Side-chain changes in a minibinder against a Burkholderiales thioesterase domain-containing protein

The starting design was a 69-residue minibinder that laid its N-terminal strands along a strand of the target and rested two helices against the neighboring helical surface. The target was a thioesterase domain-containing protein from Burkholderiales, possibly just one domain of it. All structures and effects on binding described here were computed, not measured.

Target sequence: MKTDPILFDDFQPGVSMGEYEEVYDAQQARRWQSIFGSTAQEGANAAPEAASMAVVAMMRAYLHVVAPRPPGNVHARQQLQMHALPRLGESMRIAVTCAGKELRRERRYVDLRVRATGEGGRALFEGLLSLIWAA

Starting binder: MIYDVPKAFRDSGNPDAMIAIALFLFVVSLFNKGLISKKEAKKILKRLKKEVKEEYPEAWPEIKARFKR

Predicted structure:
Amino acid sequence: MKTDPILFDDFQPGVSMGEYEEVYDAQQARRWQSIFGSTAQEGANAAPEAASMAVVAMMRAYLHVVAPRPPGNVHARQQLQMHALPRLGESMRIAVTCAGKELRRERRYVDLRVRATGEGGRALFEGLLSLIWAA
Amino acid sequence: MIYDVPKAFRDSGNPDAMIAIALFLFVVSLFNKGLISKKEAKKILKRLKKEVKEEYPEAWPEIKARFKR
Repeated sequence: MKTDPILFDDFQPGVSMGEYEEVYDAQQARRWQSIFGSTAQEGANAAPEAASMAVVAMMRAYLHVVAPRPPGNVHARQQLQMHALPRLGESMRIAVTCAGKELRRERRYVDLRVRATGEGGRALFEGLLSLIWAA
Repeated sequence: MIYDVPKAFRDSGNPDAMIAIALFLFVVSLFNKGLISKKEAKKILKRLKKEVKEEYPEAWPEIKARFKR
């Protein structure tokens, strides 16, 4: 386990930083229903719940994989593309990769790509976390 | 479908607060993009506020100001 914070210089564009796995279980499904209500059962209304769940899963994957972190990081922008909703009981594997980094006007910009798959490699979502790294 | 949340937030040091803030900003972005109605956004954010206060009480002060906007 790495005990020193991940620094800007440690990011390697194109390189996987790790993988996070969680199961979309009944507890998670109940939590989302509590926040969004029953409207998620209709096709037109399913996308906001699915995307919201993906945002949370993406954040958990980032917090797990990109650790430890220096204090003071800024999350500048988040982008998300949904492909499918996980099924109840399905394991999600979420890979975090450094997509790029740039030092510009003394700010350390880092882009992290997040890719989530289900059973059999079924595509669930892809995300891009745009960060300003503190150190 | 591609979703874009161009709003920045600072790392609080509290993982649960970071997750709650990210979700809050995402819901606001859905409304701003016309993907949910104002009525739906208010209901969701009220429920999210309740969830945060009950489940993450130590994180609530850090994000309270954002729910006032």

Binder M1, Y3, V5, F9 and D11 formed backbone hydrogen bonds along the target stretch from N73 to M82. The binder's first helix, including I19, L23 and F26, covered a largely hydrophobic target face around V55, V56, M59 and L63, while its second helix reached target R31, I35 and F36. Each variant was built on the best design so far, called the template.

The first variant, L23->E + R47->G, left predicted affinity about the same. Binder L23 had nestled against target W32, S52 and V56; the glutamate retained V56 and formed a salt bridge with target R31. Glycine at 47 gave up most of the contact with target I35. The new charge pair may have offset the lost packing. The template stayed as it was.

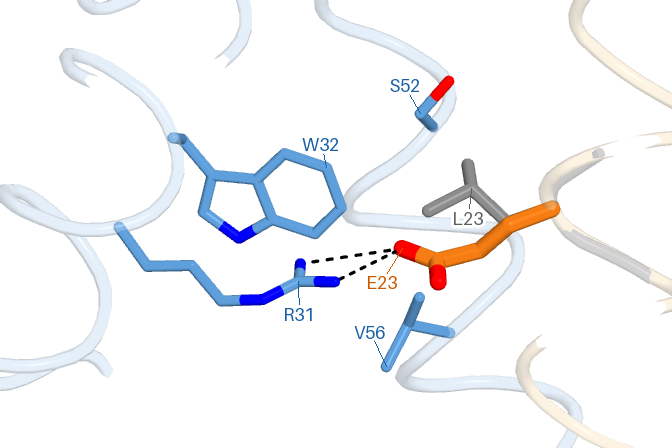
L23->E near target R31, W32, S52 and V56, with the old side chain gray, the new one orange and target residues blue. Only one of the repeated predictions is pictured each time, with dashes for its possible hydrogen bonds; a bond that most other predictions lack is treated as absent in the text.

With V5->N + I44->L, predicted affinity was lower. Asparagine kept the backbone hydrogen bond to target Q78, and leucine still leaned on target F36, so the contacts did not explain the drop. One possibility is that asparagine suited the strand less well than beta-branched valine.

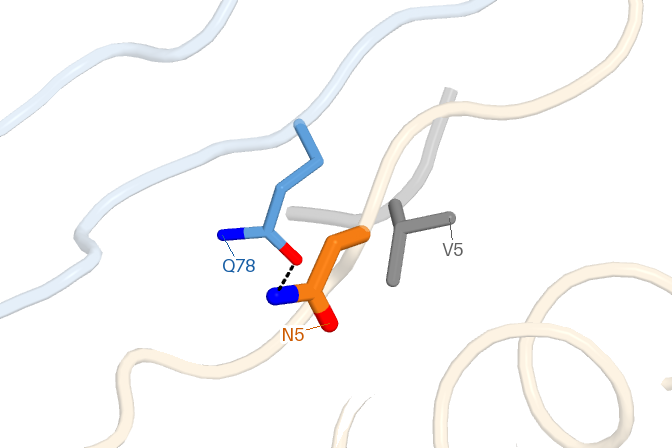
V5->N beside target Q78.

D4->S + F26->Y lowered predicted affinity. Serine could not maintain the salt bridge from binder D4 to target R77. Tyrosine preserved the ring's contacts with target A51, S52 and V55 and added a hydrogen bond to the backbone of target P48. The missing charge pair, or the cost of burying a hydroxyl, may have outweighed that addition.

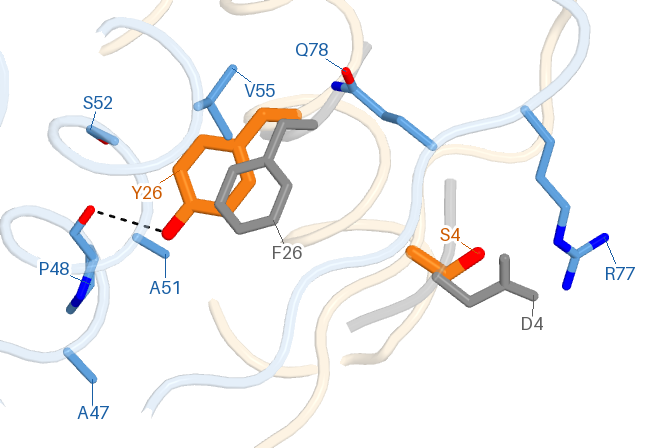
F26->Y and D4->S with target P48, A51, S52, V55 and R77.

Y3->R + V5->I made no appreciable difference to predicted affinity. Binder Y3 had sat against target A51, L80 and M82, and both original residues had paired with the target backbone. Neither replacement held a lasting contact, and binder I2 and D4 also let go of target Q81 and R77. The contacts did not explain why so much loss was tolerated, and the variant was not kept.

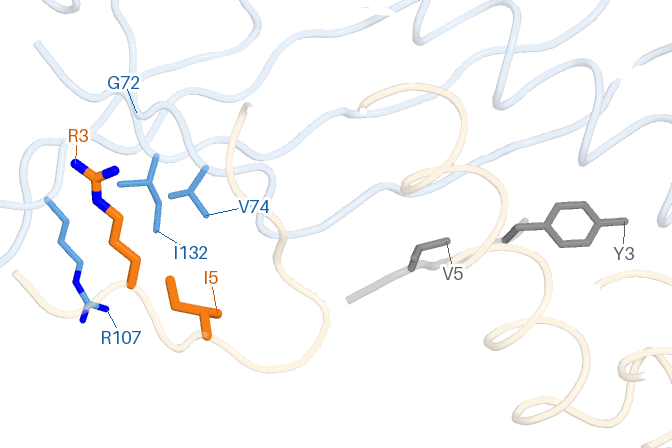
Y3->R and V5->I near target G72, V74, R107 and I132, with the old binder overlaid on the new pose.

For Y3->P + I44->E, predicted affinity was far lower. The binder could no longer be placed reliably on the target, leaving no new contacts to interpret. Proline lacks the amide hydrogen used in strand pairing, here with target L80, and glutamate put a charge where isoleucine had met target F36. Either could have been responsible.

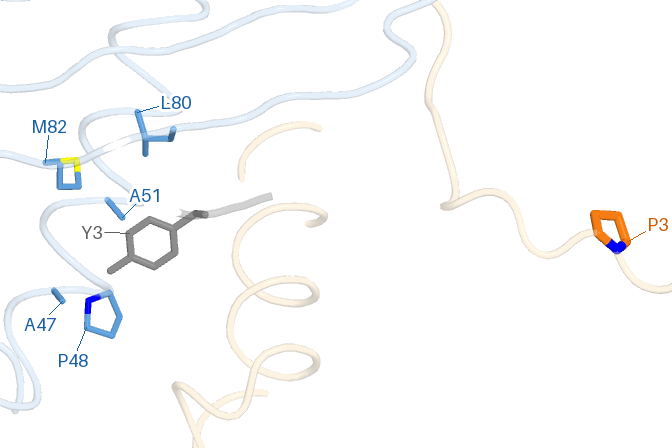
Y3->P overlaid on the earlier design's pose, near target P48, A51, L80 and M82.

K7->L + Y56->F gave higher predicted affinity and became the template. Lysine had only grazed the target strand, whereas leucine settled against target H75 and Q78 and made a backbone hydrogen bond with A76. Binder R10 also picked up target G72. Position 56 went from brushing target R31 to having no stable contact, so tighter strand pairing around L7 seemed the likelier cause, although the changes were not tested separately.

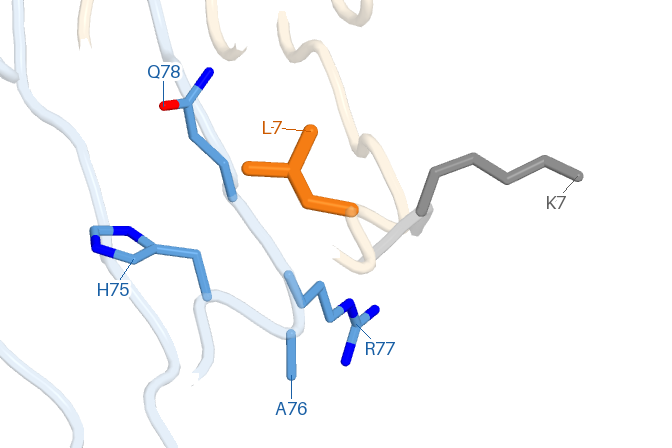
K7->L against target H75, A76, R77 and Q78.

Next came D11->E + V28->L, which raised predicted affinity and was carried forward. Aspartate already had a salt bridge to target R69 and a backbone bond to N73. Glutamate, one methylene longer, kept these and added hydrogen bonds to target Y62, N73 and H75, while binder M18 lost target M59 and H75. The extra reach may have helped, but so might L28, which stayed off the target and is a better helix former than valine.

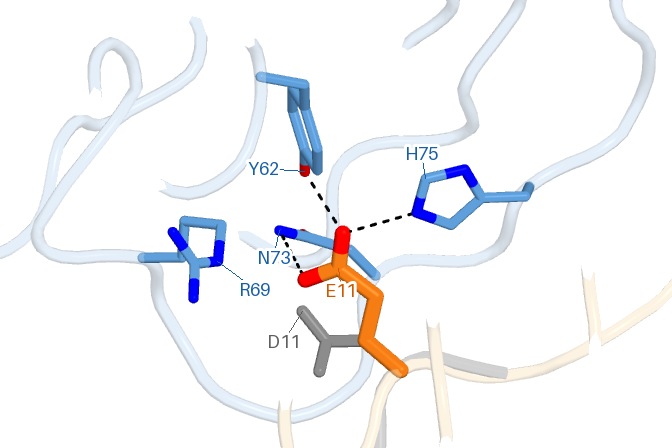
D11->E among target Y62, R69, N73 and H75.

M18->I + E62->L came out higher in predicted affinity, and both changes joined the template. Isoleucine rested on target L63 just as methionine had, and binder position 62, in the third helix, had no persistent target contact before or after. The contacts offered no explanation; an effect on the binder's own fold was possible.

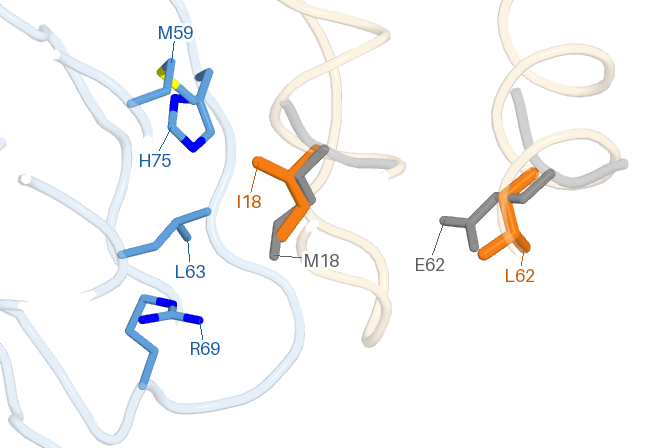
M18->I and E62->L, with target M59, L63, R69 and H75.

After E11->Q + E40->D, predicted affinity was lower, so the template stood. Glutamine still hydrogen-bonded to target Y62 but lost the salt bridge to R69 and the contacts with H75. Aspartate at 40 kept the hydrogen bond to target N45. Removing the charge at 11 was the more visible cost, though the shorter acid at 40 could have contributed.

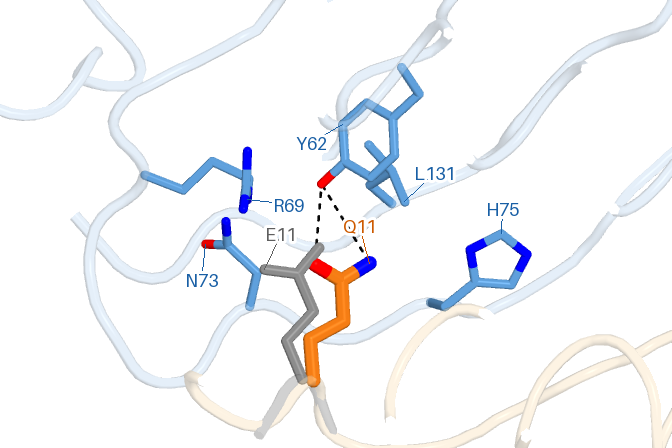
E11->Q with target Y62, R69, N73 and H75.

The variant R10->F + F26->L had lower predicted affinity. Phenylalanine at 10 stayed on target V74 but lost arginine's hydrogen bond to the G72 backbone. Leucine at 26 still met target A51, S52 and V55 but no longer reached L80. Losing either the polar anchor or the broad ring could account for the result.

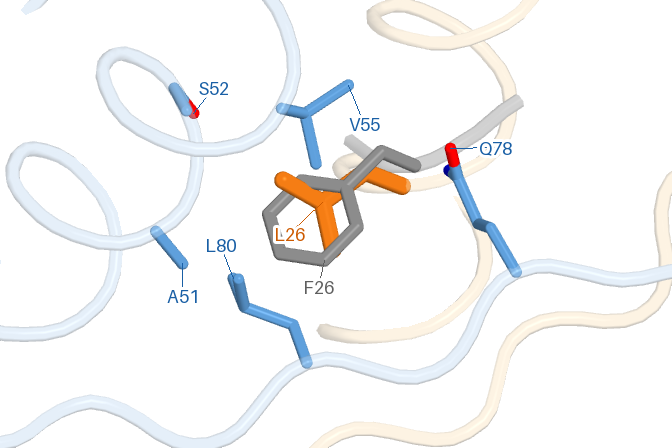
F26->L near target A51, S52, V55, Q78 and L80.

I44->M + E55->F reduced predicted affinity. Methionine kept target F36 and extended to E49, while phenylalanine gave up the salt bridge between binder E55 and target R31. Elsewhere, binder F26 slipped off target L80 and binder R47 lost its hydrogen bond to target I35. The larger hydrophobic side chains may have disturbed how the helices sat.

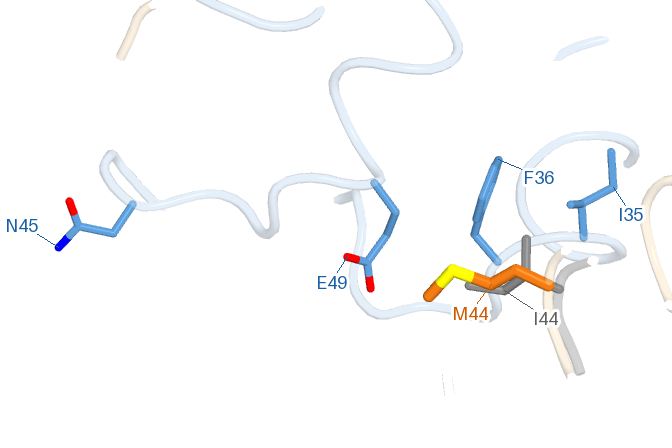
I44->M beside target I35, F36, N45 and E49.

I19->L + L23->F sent predicted affinity far lower. Leucine at 19 traded target V56 for R60, and phenylalanine at 23 added target I35 and F36 to the existing contacts. Meanwhile binder D4 and L7 lost packing along the target strand. Plausibly, the reshaped helix face fitted only at the strand's expense, a reminder that extra local contacts need not improve the whole interface.

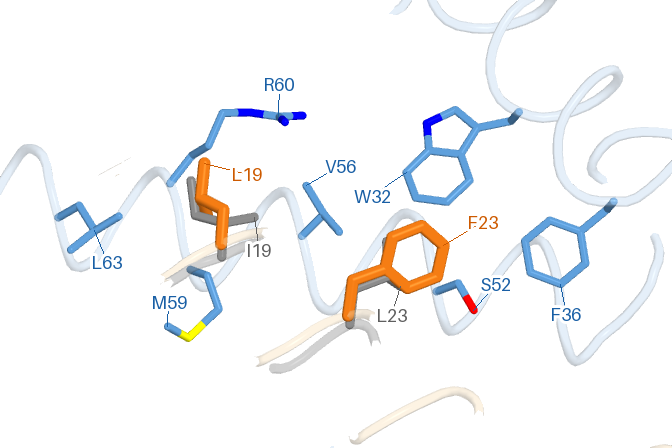
L23->F and I19->L against target W32, F36, V56, M59, R60 and L63.

With E11->D + E55->S, predicted affinity was essentially unchanged, as was the template. Aspartate lost target Y62 and H75 but held the R69 salt bridge and the N73 backbone bond, and serine dropped the salt bridge to target R31. This suggested that charge mattered more than reach at 11, and cautioned against crediting the earlier gain to E11 alone. The E55 salt bridge looked dispensable.

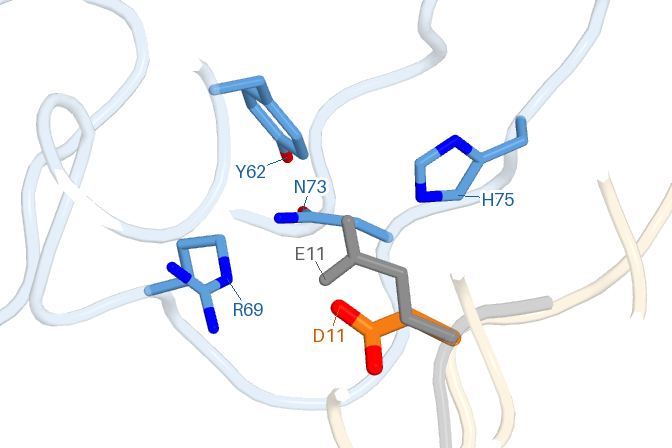
E11->D near target Y62, R69, N73 and H75.

I2->T + P6->V roughly matched the template in predicted affinity and was not adopted. Threonine lay against target Q81 as isoleucine had, and valine, like proline, only skimmed target A76 and R77. Both replacements are comfortable in strands, which may be why they were tolerated.

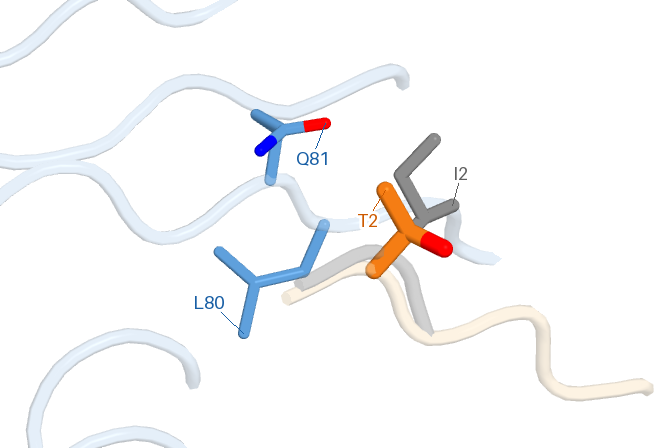
I2->T beside target L80 and Q81.

For A8->G + E55->R, predicted affinity held about level, and the template was retained. Position 8 bonded to target H75 through its backbone, which glycine could also do. Arginine at 55 replaced a salt bridge with a like charge next to target R31, again suggesting that this pairing contributed little.

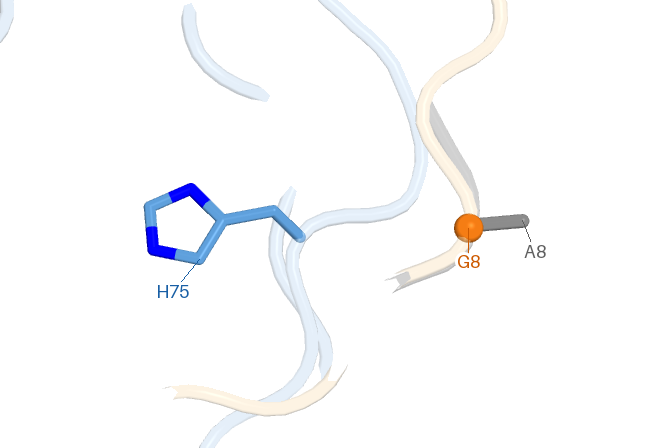
A8->G next to target H75.

L7->A + I44->A resulted in lower predicted affinity. Alanine at 7 lost leucine's packing against target H75, R77 and Q78 and its backbone bond to A76, and binder A8 lost its backbone bond too. Alanine at 44 still touched target F36. This fitted the idea that leucine at 7 steadied the strand pairing, though the smaller side chain at 44 may have shared the blame.

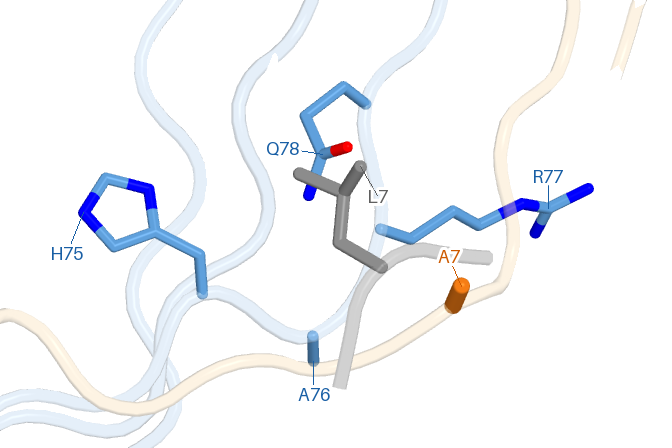
L7->A against target H75, A76, R77 and Q78.

Under E40->D + R47->V, predicted affinity fell. The hydrogen bond from position 40 to target N45 survived, but valine lost arginine's packing and hydrogen bond with target I35. That loss was not necessarily the cause: glycine at 47 had been tolerated in another pairing, and both variants containing D40 fared worse.

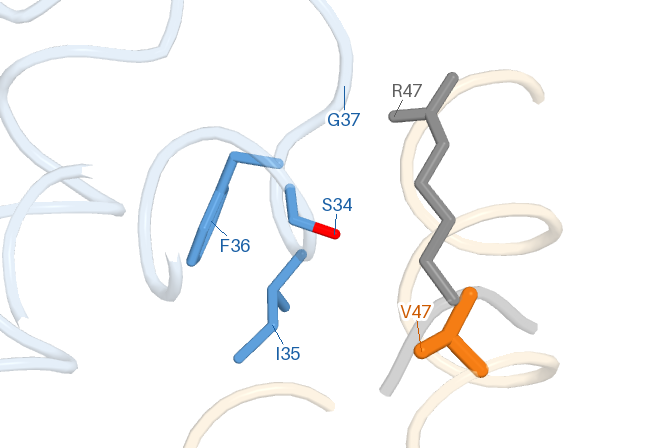
R47->V near target S34, I35, F36 and G37.

Y3->N + L30->F had lower predicted affinity than the template. Asparagine lost tyrosine's packing on target A51 and L80, along with the backbone bond to L80. Phenylalanine at 30 spread from target P48 onto A51, while binder F26 lost target A51 and S52. Since an earlier variant had shed the Y3 contacts without penalty, crowding of F26 by the new ring was at least as plausible a cause.

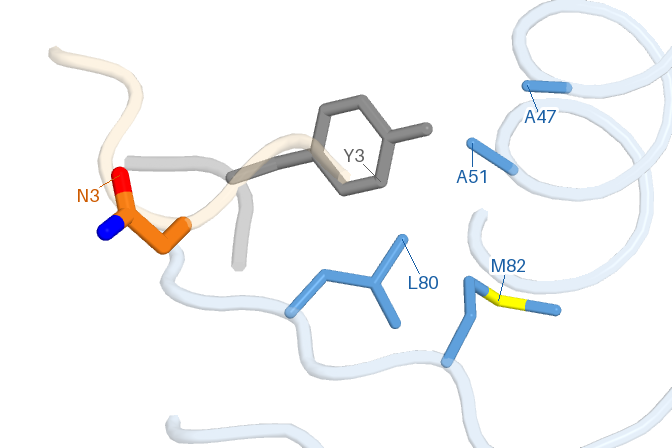
Y3->N with target A47, A51, L80 and M82.

The best design overall carried K7->L + D11->E + M18->I + V28->L + Y56->F + E62->L. Its predicted affinity was far higher than that of the start, and its interface was modelled with confidence.

Final binder: MIYDVPLAFRESGNPDAIIAIALFLFVLSLFNKGLISKKEAKKILKRLKKEVKEEFPEAWPLIKARFKR

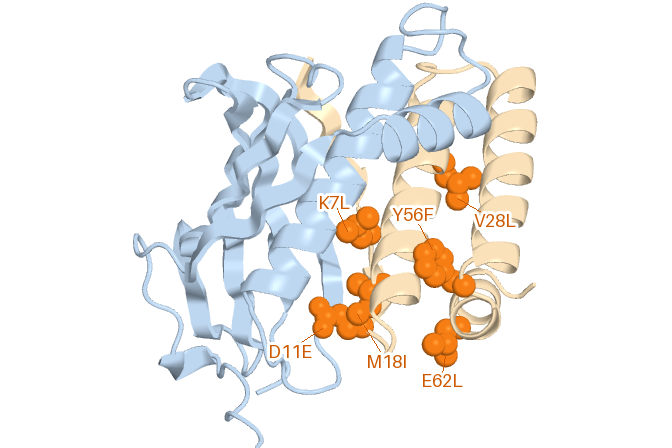
The final complex, with the target pale blue, the binder pale orange and side chains that differ from the start as orange spheres.

Taken together, the predictions favored a binder that paired its backbone along target N73 to M82 and covered the adjacent helices with well-fitted hydrophobic side chains. Along the strand, they favored leucine at binder position 7, against target H75 and Q78, and an acid at 11, facing target R69. The best design also kept binder D4 opposite target R77 and binder R10 at target G72. On the helices, the preferred binder residues were I19 and L23 around target V56, phenylalanine at 26 over target A51, S52 and V55, and isoleucine at 44 on target F36. Every variant that altered 26 or 44 did worse, whereas binder positions 2, 6 and 8 tolerated the changes tried, and 55 did not need its salt bridge.

Because the changes came in pairs, what to avoid remains an inference. The predictions disfavored proline at binder position 3, a charge at 44, a neutral residue at 11, alanine at 7, a shorter acid at 40, and extra aromatic bulk at 23 or 30.